# Nanobody replacements against coiled-coil-helix-coiled-coil-helix domain-containing protein 7

The target is coiled-coil-helix-coiled-coil-helix domain-containing protein 7 from Opiinae, or possibly one domain of it.

Target sequence: MAKNKSEIETVRQEAILKNPCFEESEGTRKCLEKNVYDRKPCFLYFENFKRCKQFWNIVKWTRRSEGIEPELPPPDERKKIKAEFMQKLHGQ

Starting nanobody, numbered sequentially along the chain: QVQLQESGGGLVQPGGSLRLSCTASESNIFIYTIGWYRQISGKERELVARIRELVNATDYSDSVKGRFTITRDNTKNTVYLQMNSLKRGDTAVYYCNARLVYGFRLENIWGQGTQVTVSS

Modelled complex:
């Protein structure tokens, strides 16, 4: 059965809730589709997705280490938390 | 790889003061929890004071509240423990502990310890 626009957006928001790298994974998927699934022209998209996953794993692990819940920040806090962690990881 | 260097321990009379310091060997690290533990002879290591950056909190054990103060100099990756009004019961080996991110890894690092002895 085809889903309406409201149901598609709900599924998208649920994916974003659980996957802080949703946009990066979508970028990789779109690049592959554009290039008939040739991976070579999409190398930078794969690297970007890998770095995104590495970053959010660090965020989750530090929060788990300190007993902070939820371990994965909710979507509305992610921009602020990313900025704070990136500053501390690079500005130290 | 990352090492913690403590200093500032020694012998002091009751009522005296000491200041401990702990410095991390690397400058490109994110220390998200750092503090001091102590081991009184014959007992298990216990928390003295720590700073938890991720929740903006500072913890003190009840036995040192009002007498000890922990501070951090983020520009030098250094933490200090100012110990005032020292008592004989504060005699212990004091250990610095840091929980940190380095090279996309979490590490939990202990210093070698510094002796504090309170005796007349």
């Amino acid at each position: 059965m085809a889903k309406n626009k409201s149901e598609i957006e709900t599924v998208r928001q649920e994916a974003i809730l659980k996957n802080p790298c949703f946009e990066e994974s979508e970028g990789t998927r779109k690049c592959l589709e554009k290039n008939v699934y040739d991976r070579k022209p999409c190398f930078l998209y794969f690297e970007n997705f890998k770095r995104c996953k590495q970053f959010w794993n660090i965020v989750k692990w530090t929060r788990r280490s300190e007993g902070i819940e939820p371990e994965l920040p909710p979507p509305d806090e992610r921009k602020k938390i990313k900025a704070e962690f990136m500053q501390k990881l690079h500005g130290q | 790889q990352v090492q913690l260097q403590e200093s500032g321990g020694g012998l002091v009379q009751p009522g005296g003061s000491l200041r401990l310091s702990c410095t991390a060997s690397e400058s490109n690290i994110f220390i998200y929890t750092i503090g001091w533990y102590r081991q009184i002879s014959g007992k298990e290591r216990e928390l003295v004071a720590r700073i938890r950056e991720l929740v903006n909190a500072t913890d003190y054990s009840d036995s040192v509240k009002g007498r000890f103060t922990i501070t951090r100099d983020n520009t030098k990756n250094t933490v200090y423990l100012q110990m005032n009004s020292l008592k004989r019961g504060d005699t212990a080996v004091y250990y610095c502990n840091a929980r940190l991110v380095y090279g996309f890894r979490l590490e939990n690092i202990w210093g070698q310890g510094t002796q504090v002895t309170v005796s007349s």

All structures and binding effects described here are computed, and none is measured.

## 1. F30M

Predicted affinity for F30M declines from the starting design, which remains the incumbent. In the binder's CDR1, F30 rests against target F85 and K88, whereas the methionine variant has no reliable placement. A flat ring probably suits this helical surface better than a flexible chain.

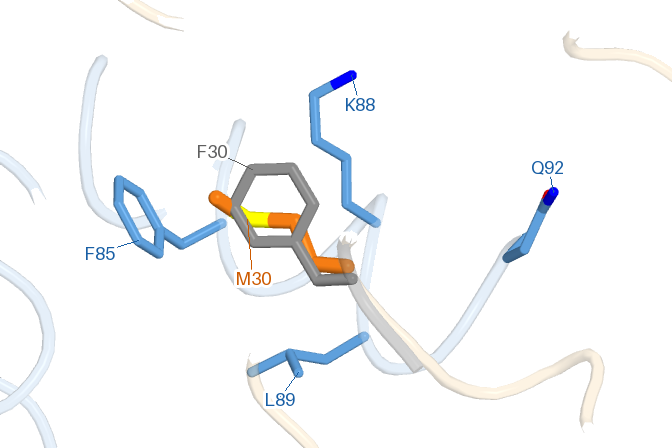
F30M beside target F85, K88, L89 and Q92, with the old side chain gray, the new one orange and target residues blue. Dashes in these pictures mark polar contacts in a single prediction; the discussion ignores those that don't recur across predictions.

## 2. S27T/F30I/L54N

The S27T/F30I/L54N variant is modelled as a far weaker binder, with no dependable pose, and is dropped. Binder S27 only grazes target Q92, but L54 in CDR2 lies against target T62, I68 and F85. Making that position polar while removing the ring at 30 plausibly costs two hydrophobic contacts.

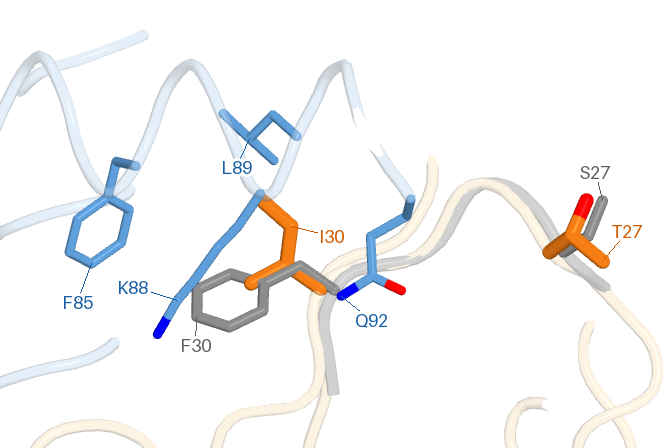
F30I and S27T laid onto the earlier pose, near target F85, K88, L89 and Q92.

## 3. L54Y/F104I

Following L54Y/F104I, computed affinity decreases sharply, so the incumbent stands. Tyrosine may crowd the site by target T62, I68 and F85, while isoleucine in CDR3 may lack the reach of F104 toward target Q54 and I58. The pose is too uncertain to tell.

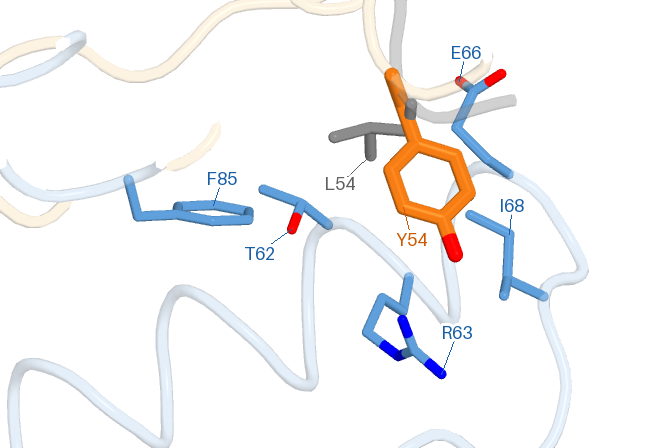
L54Y laid onto the earlier pose, among target T62, R63, E66, I68 and F85.

## 4. T33R

Predicted binding after T33R improves, and this variant becomes the incumbent. The CDR1 threonine hydrogen-bonds to target E66, and arginine makes a salt bridge there instead. Binder R99 meanwhile loses its own bridge to E66 and its hydrogen bond to the target S65 backbone. Position 33 seems the better place from which to meet this acid.

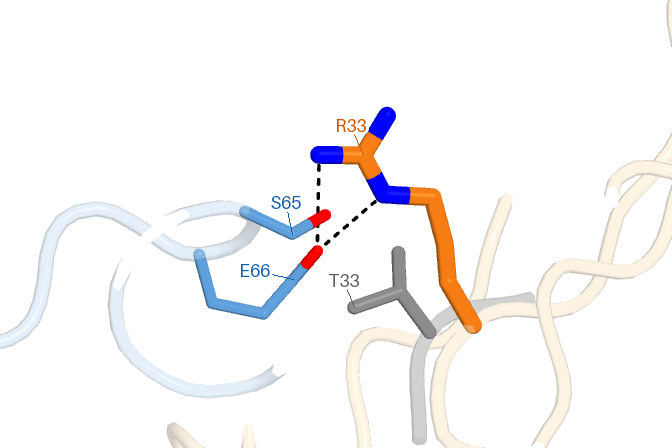
T33R beside target S65 and E66.

## 5. F30I/R99P

With F30I/R99P in place, the binder is predicted to fall far short of the incumbent, and both replacements are discarded. Binder F30 now covers target F85, K88 and L89, while R99 only brushes target S65. The variant cannot be placed reliably, perhaps because the ring is gone or because proline distorts the base of CDR3.

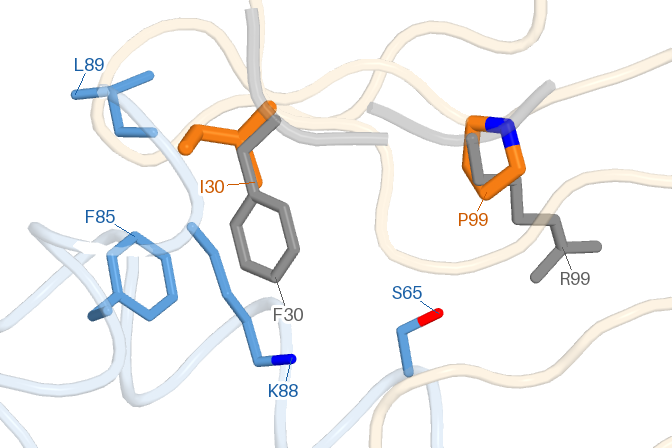
F30I/R99P laid onto the earlier pose, with target S65, F85, K88 and L89.

## 6. Y32I

For modelled binding, Y32I is very harmful and is not kept. Y32 in CDR1 spans target T62, S65 and E66 along a helix. Isoleucine yields no trustworthy pose, which suggests that a short, branched side chain cannot cover the same stretch.

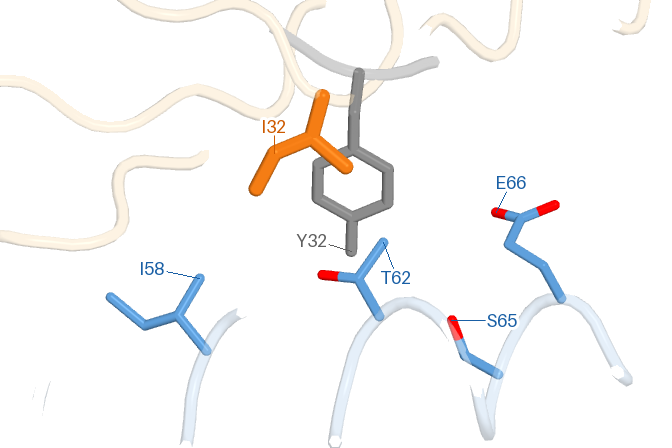
Y32I beside target I58, T62, S65 and E66.

## 7. I29P

Predicted affinity for I29P declines steeply, and the incumbent stays. Binder I29 merely skims target K88, L89 and Q92, so its contacts do not explain why the pose becomes uncertain. Proline may bend CDR1 and displace the neighbouring F30.

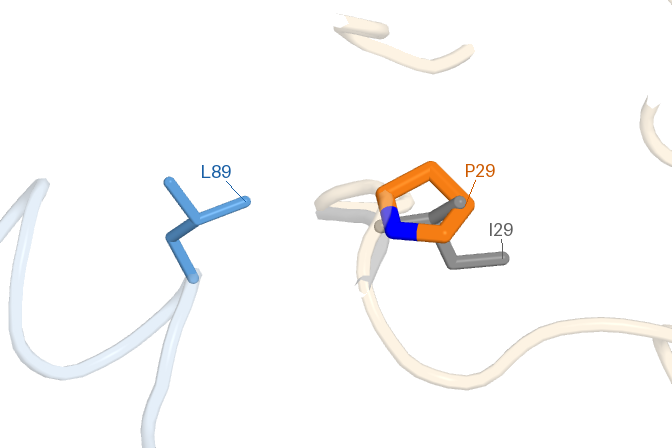
I29P laid onto the earlier pose, near target L89.

## 8. S27F/Y32L/R33N

The S27F/Y32L/R33N variant is modelled as a much weaker binder, without a settled pose, and is set aside. It removes the ring lying over target T62, S65 and E66, along with the charge paired with E66. Those losses probably matter more than added bulk near target Q92, though the effects are not separated.

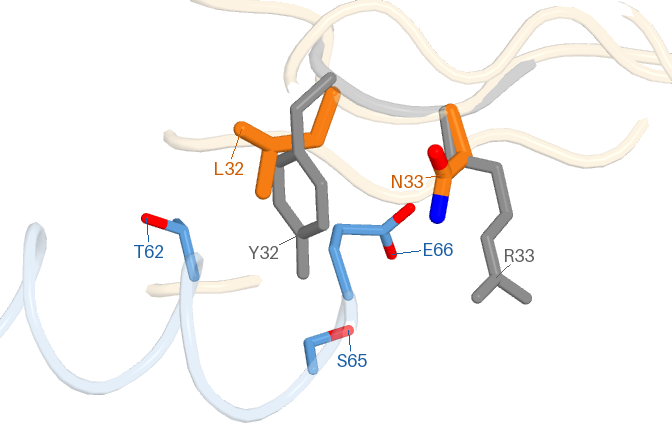
Y32L and R33N laid onto the earlier pose, with target T62, S65 and E66.

## 9. Y32L/F104W/L106N

Following Y32L/F104W/L106N, expected affinity decreases greatly, leaving the incumbent in place. In CDR3, F104 meets target Q54, and L106 nestles against target I58, W61 and T62. Asparagine seems ill suited to that largely hydrophobic patch, but losing Y32 or enlarging residue 104 could also explain the lack of a reliable pose.

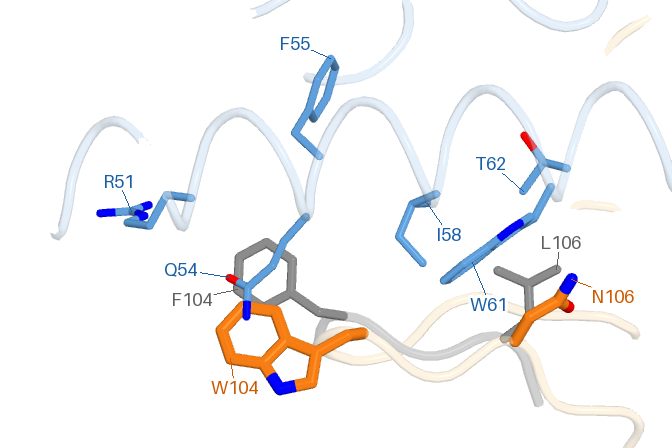
F104W and L106N laid onto the earlier pose, near target Q54, F55, I58, W61 and T62.

## 10. F30W/R99H/F104M

Predicted binding after F30W/R99H/F104M improves, and all three replacements enter the incumbent. W30 retains target F85 and K88 but gives up L89. M104 adds target F55 to Q54, perhaps through its flexibility, while H99 stays as marginal to target S65 as the arginine. Binder R33 also gains a hydrogen bond to S65. This step alone cannot apportion the credit.

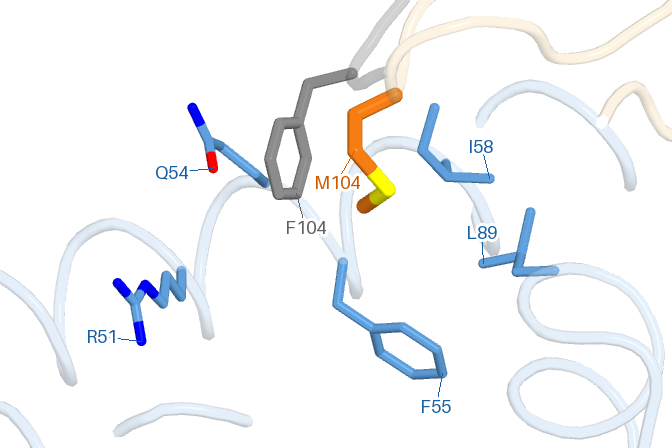
F104M among target R51, Q54, F55, I58 and L89.

## 11. W30F

With W30F in place, the binder is predicted to underperform the incumbent, so W30 stays. Both rings lie against target F85 and K88, and the contact partners therefore do not explain the difference. This single reversal does isolate a benefit from tryptophan, plausibly owing to its broader surface.

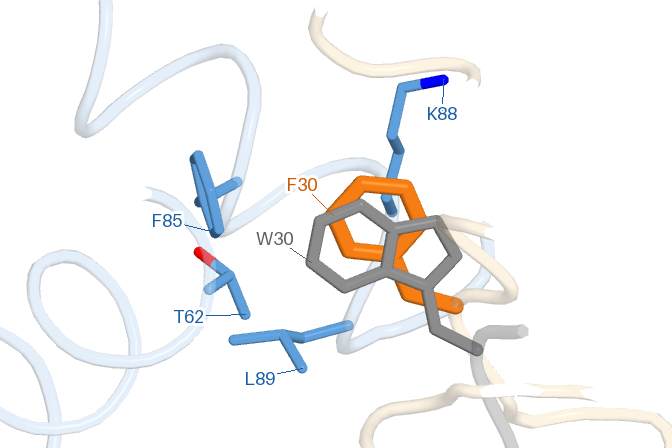
W30F beside target T62, F85, K88 and L89.

## 12. L54M/G103K

For modelled binding, L54M/G103K is beneficial, and the pair is carried forward. Binder L54 contacts target T62, E66 and F85, whereas M54 trades F85 for R63 and I68. Its longer, unbranched chain may fit better at the end of the helix. Neither glycine nor lysine at 103 in CDR3 touches the target consistently, but an effect through loop shape or charge remains possible.

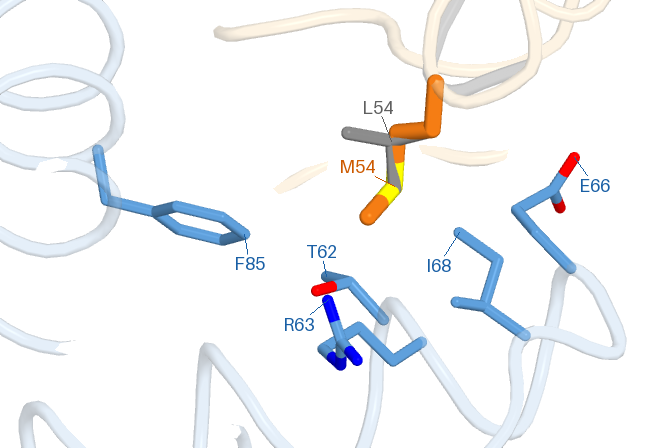
L54M among target T62, R63, E66, I68 and F85.

## 13. M54H

Predicted affinity for M54H declines sharply, and methionine is retained. The binder adopts a different pose, in which residue 54 leaves target T62, R63, E66 and I68 and makes a backbone hydrogen bond with target R51. The original site apparently accommodates a rigid, polar ring poorly.

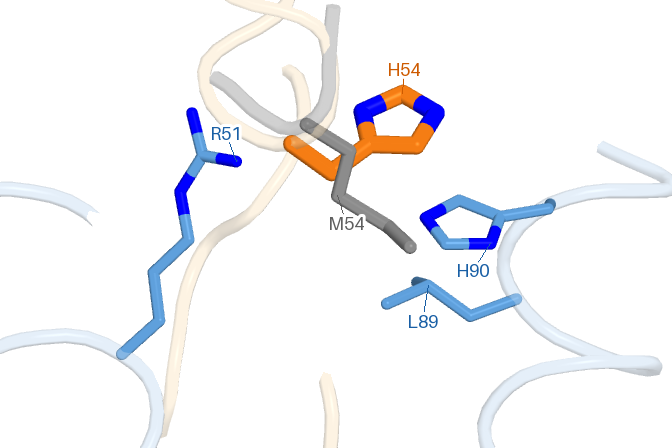
M54H with the old binder laid onto the new pose, near target R51, L89 and H90.

## 14. R33H

The R33H variant is modelled as a weaker binder and is not adopted. Histidine hydrogen-bonds to target S65 and E66 but lacks arginine's salt bridge. Binder Y32 loses contact with both residues, and M104 leaves target Q54. New contacts from binder R52, M54 and V55 to E66 appear insufficient compensation, which points to the value of a long, positive side chain here.

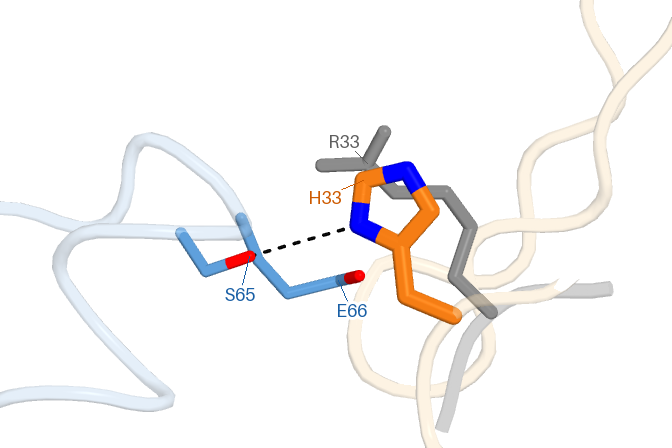
R33H beside target S65 and E66.

## 15. Y32M

Following Y32M, computed affinity decreases steeply, and the incumbent holds. Without the ring across target T62, S65 and E66, no convincing pose emerges. Flexible methionine fares poorly just as branched isoleucine does, so hydrophobicity alone seems insufficient.

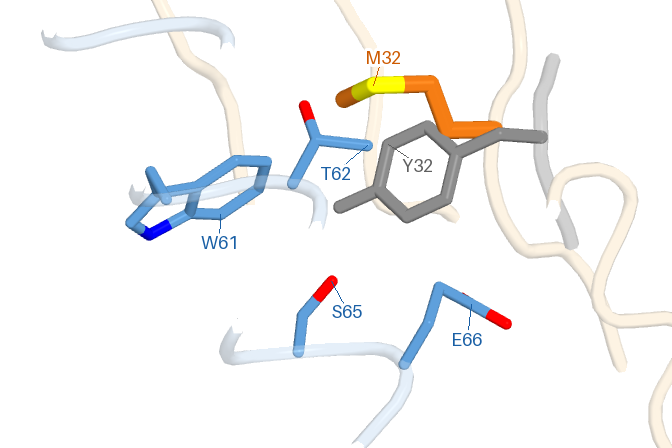
Y32M beside target W61, T62, S65 and E66.

## 16. W30Y/V55I/L106V

Predicted binding after W30Y/V55I/L106V deteriorates greatly, and none of the three is kept. Y30 still meets target F85 and K88, and I55 in CDR2 still meets target I68, but the shorter V106 keeps only I58 and W61, losing T62. Elsewhere, binder R33 loses a hydrogen bond to target S65, binder E53 its salt bridge to target K88, and binder M104 its contact with target L89. Together, these conservative replacements appear to loosen the wider interface.

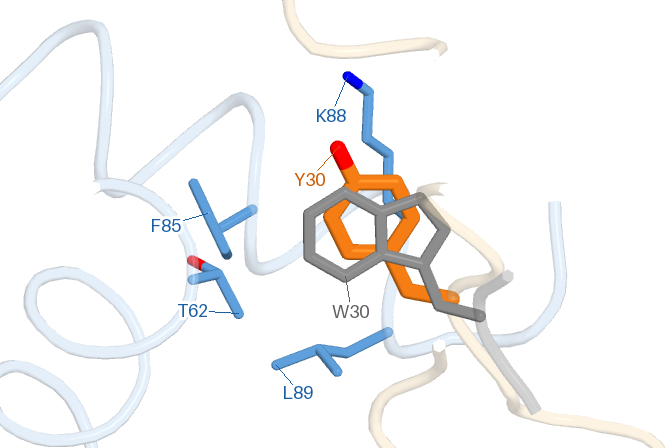
W30Y beside target T62, F85, K88 and L89.

## 17. W30F/M54L/L106I

With W30F/M54L/L106I in place, the binder is predicted to trail the incumbent by a wide margin and is discarded. The pose shifts: F30 only grazes target R51, Q54 and I58, L54 moves to target L89, and I106 to target K88 and L89. Binder Y32, R33 and M104 also lose contacts. W30F is unfavorable alone, but the share of the other two is unresolved.

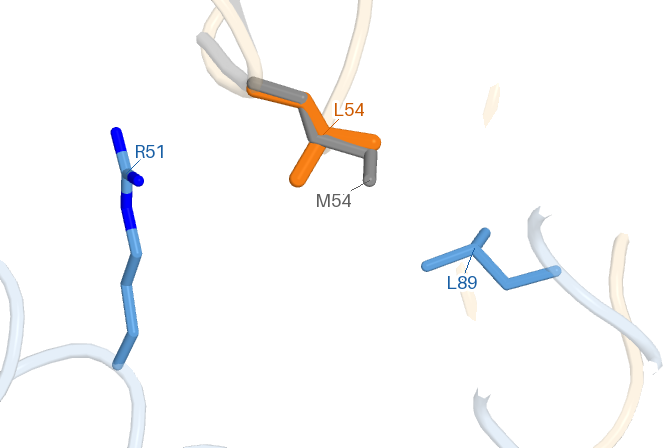
M54L with the old binder laid onto the new pose, near target R51 and L89.

## 18. M104F/L106F

For modelled binding, M104F/L106F is harmful, and the incumbent is unchanged. F104 keeps target L89 and gains contact and a backbone hydrogen bond with Q92, but leaves Q54 and F55. F106 only brushes target I58, where leucine engages I58, W61 and T62. The rings may be too bulky to sit together against this helix.

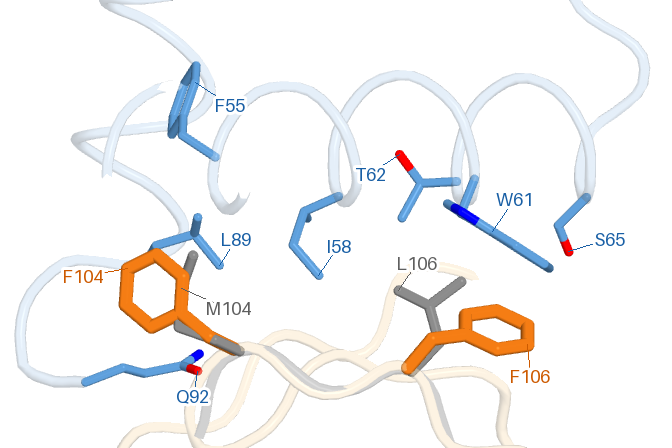
M104F/L106F near target F55, I58, W61, T62, L89 and Q92.

## Final design and target preferences

The best design comes from step 12 and carries F30W/T33R/L54M/R99H/G103K/F104M. It is predicted to bind far better than the starting nanobody, and its interface is modelled with confidence.

Final sequence: QVQLQESGGGLVQPGGSLRLSCTASESNIWIYRIGWYRQISGKERELVARIREMVNATDYSDSVKGRFTITRDNTKNTVYLQMNSLKRGDTAVYYCNAHLVYKMRLENIWGQGTQVTVSS

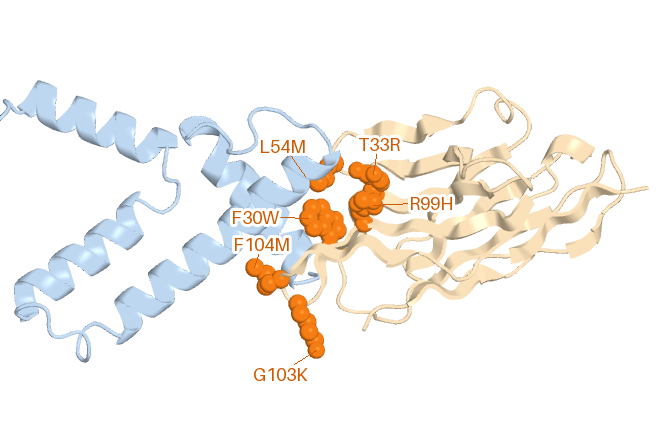
The whole final complex, with the target pale blue, the binder pale orange and side chains that differ from the start as orange spheres.

In CDR1, the predictions favor a broad aromatic at 30, with tryptophan the best tried, against target F85 and K88. They also favor tyrosine at 32 across target T62, S65 and E66, and arginine at 33 to pair with E66 and hydrogen-bond to S65.

In CDR2, the favored design has an acid at 53 facing target K88, a flexible methionine at 54 reaching target T62, R63, E66 and I68, and valine at 55 against I68. In CDR3, the nonaromatic, hydrophobic V101, M104 and L106 together cover target Q54, F55, I58, W61, T62 and L89. Positions 104 and 106 are varied only in combinations, and 53 and 101 not at all, so those preferences are less certain.

The predictions argue against aliphatic residues at 30 or 32, histidine at 33 or 54, and proline at 29. More tentatively, they discourage replacing L106 with a polar, shorter, differently branched or aromatic side chain.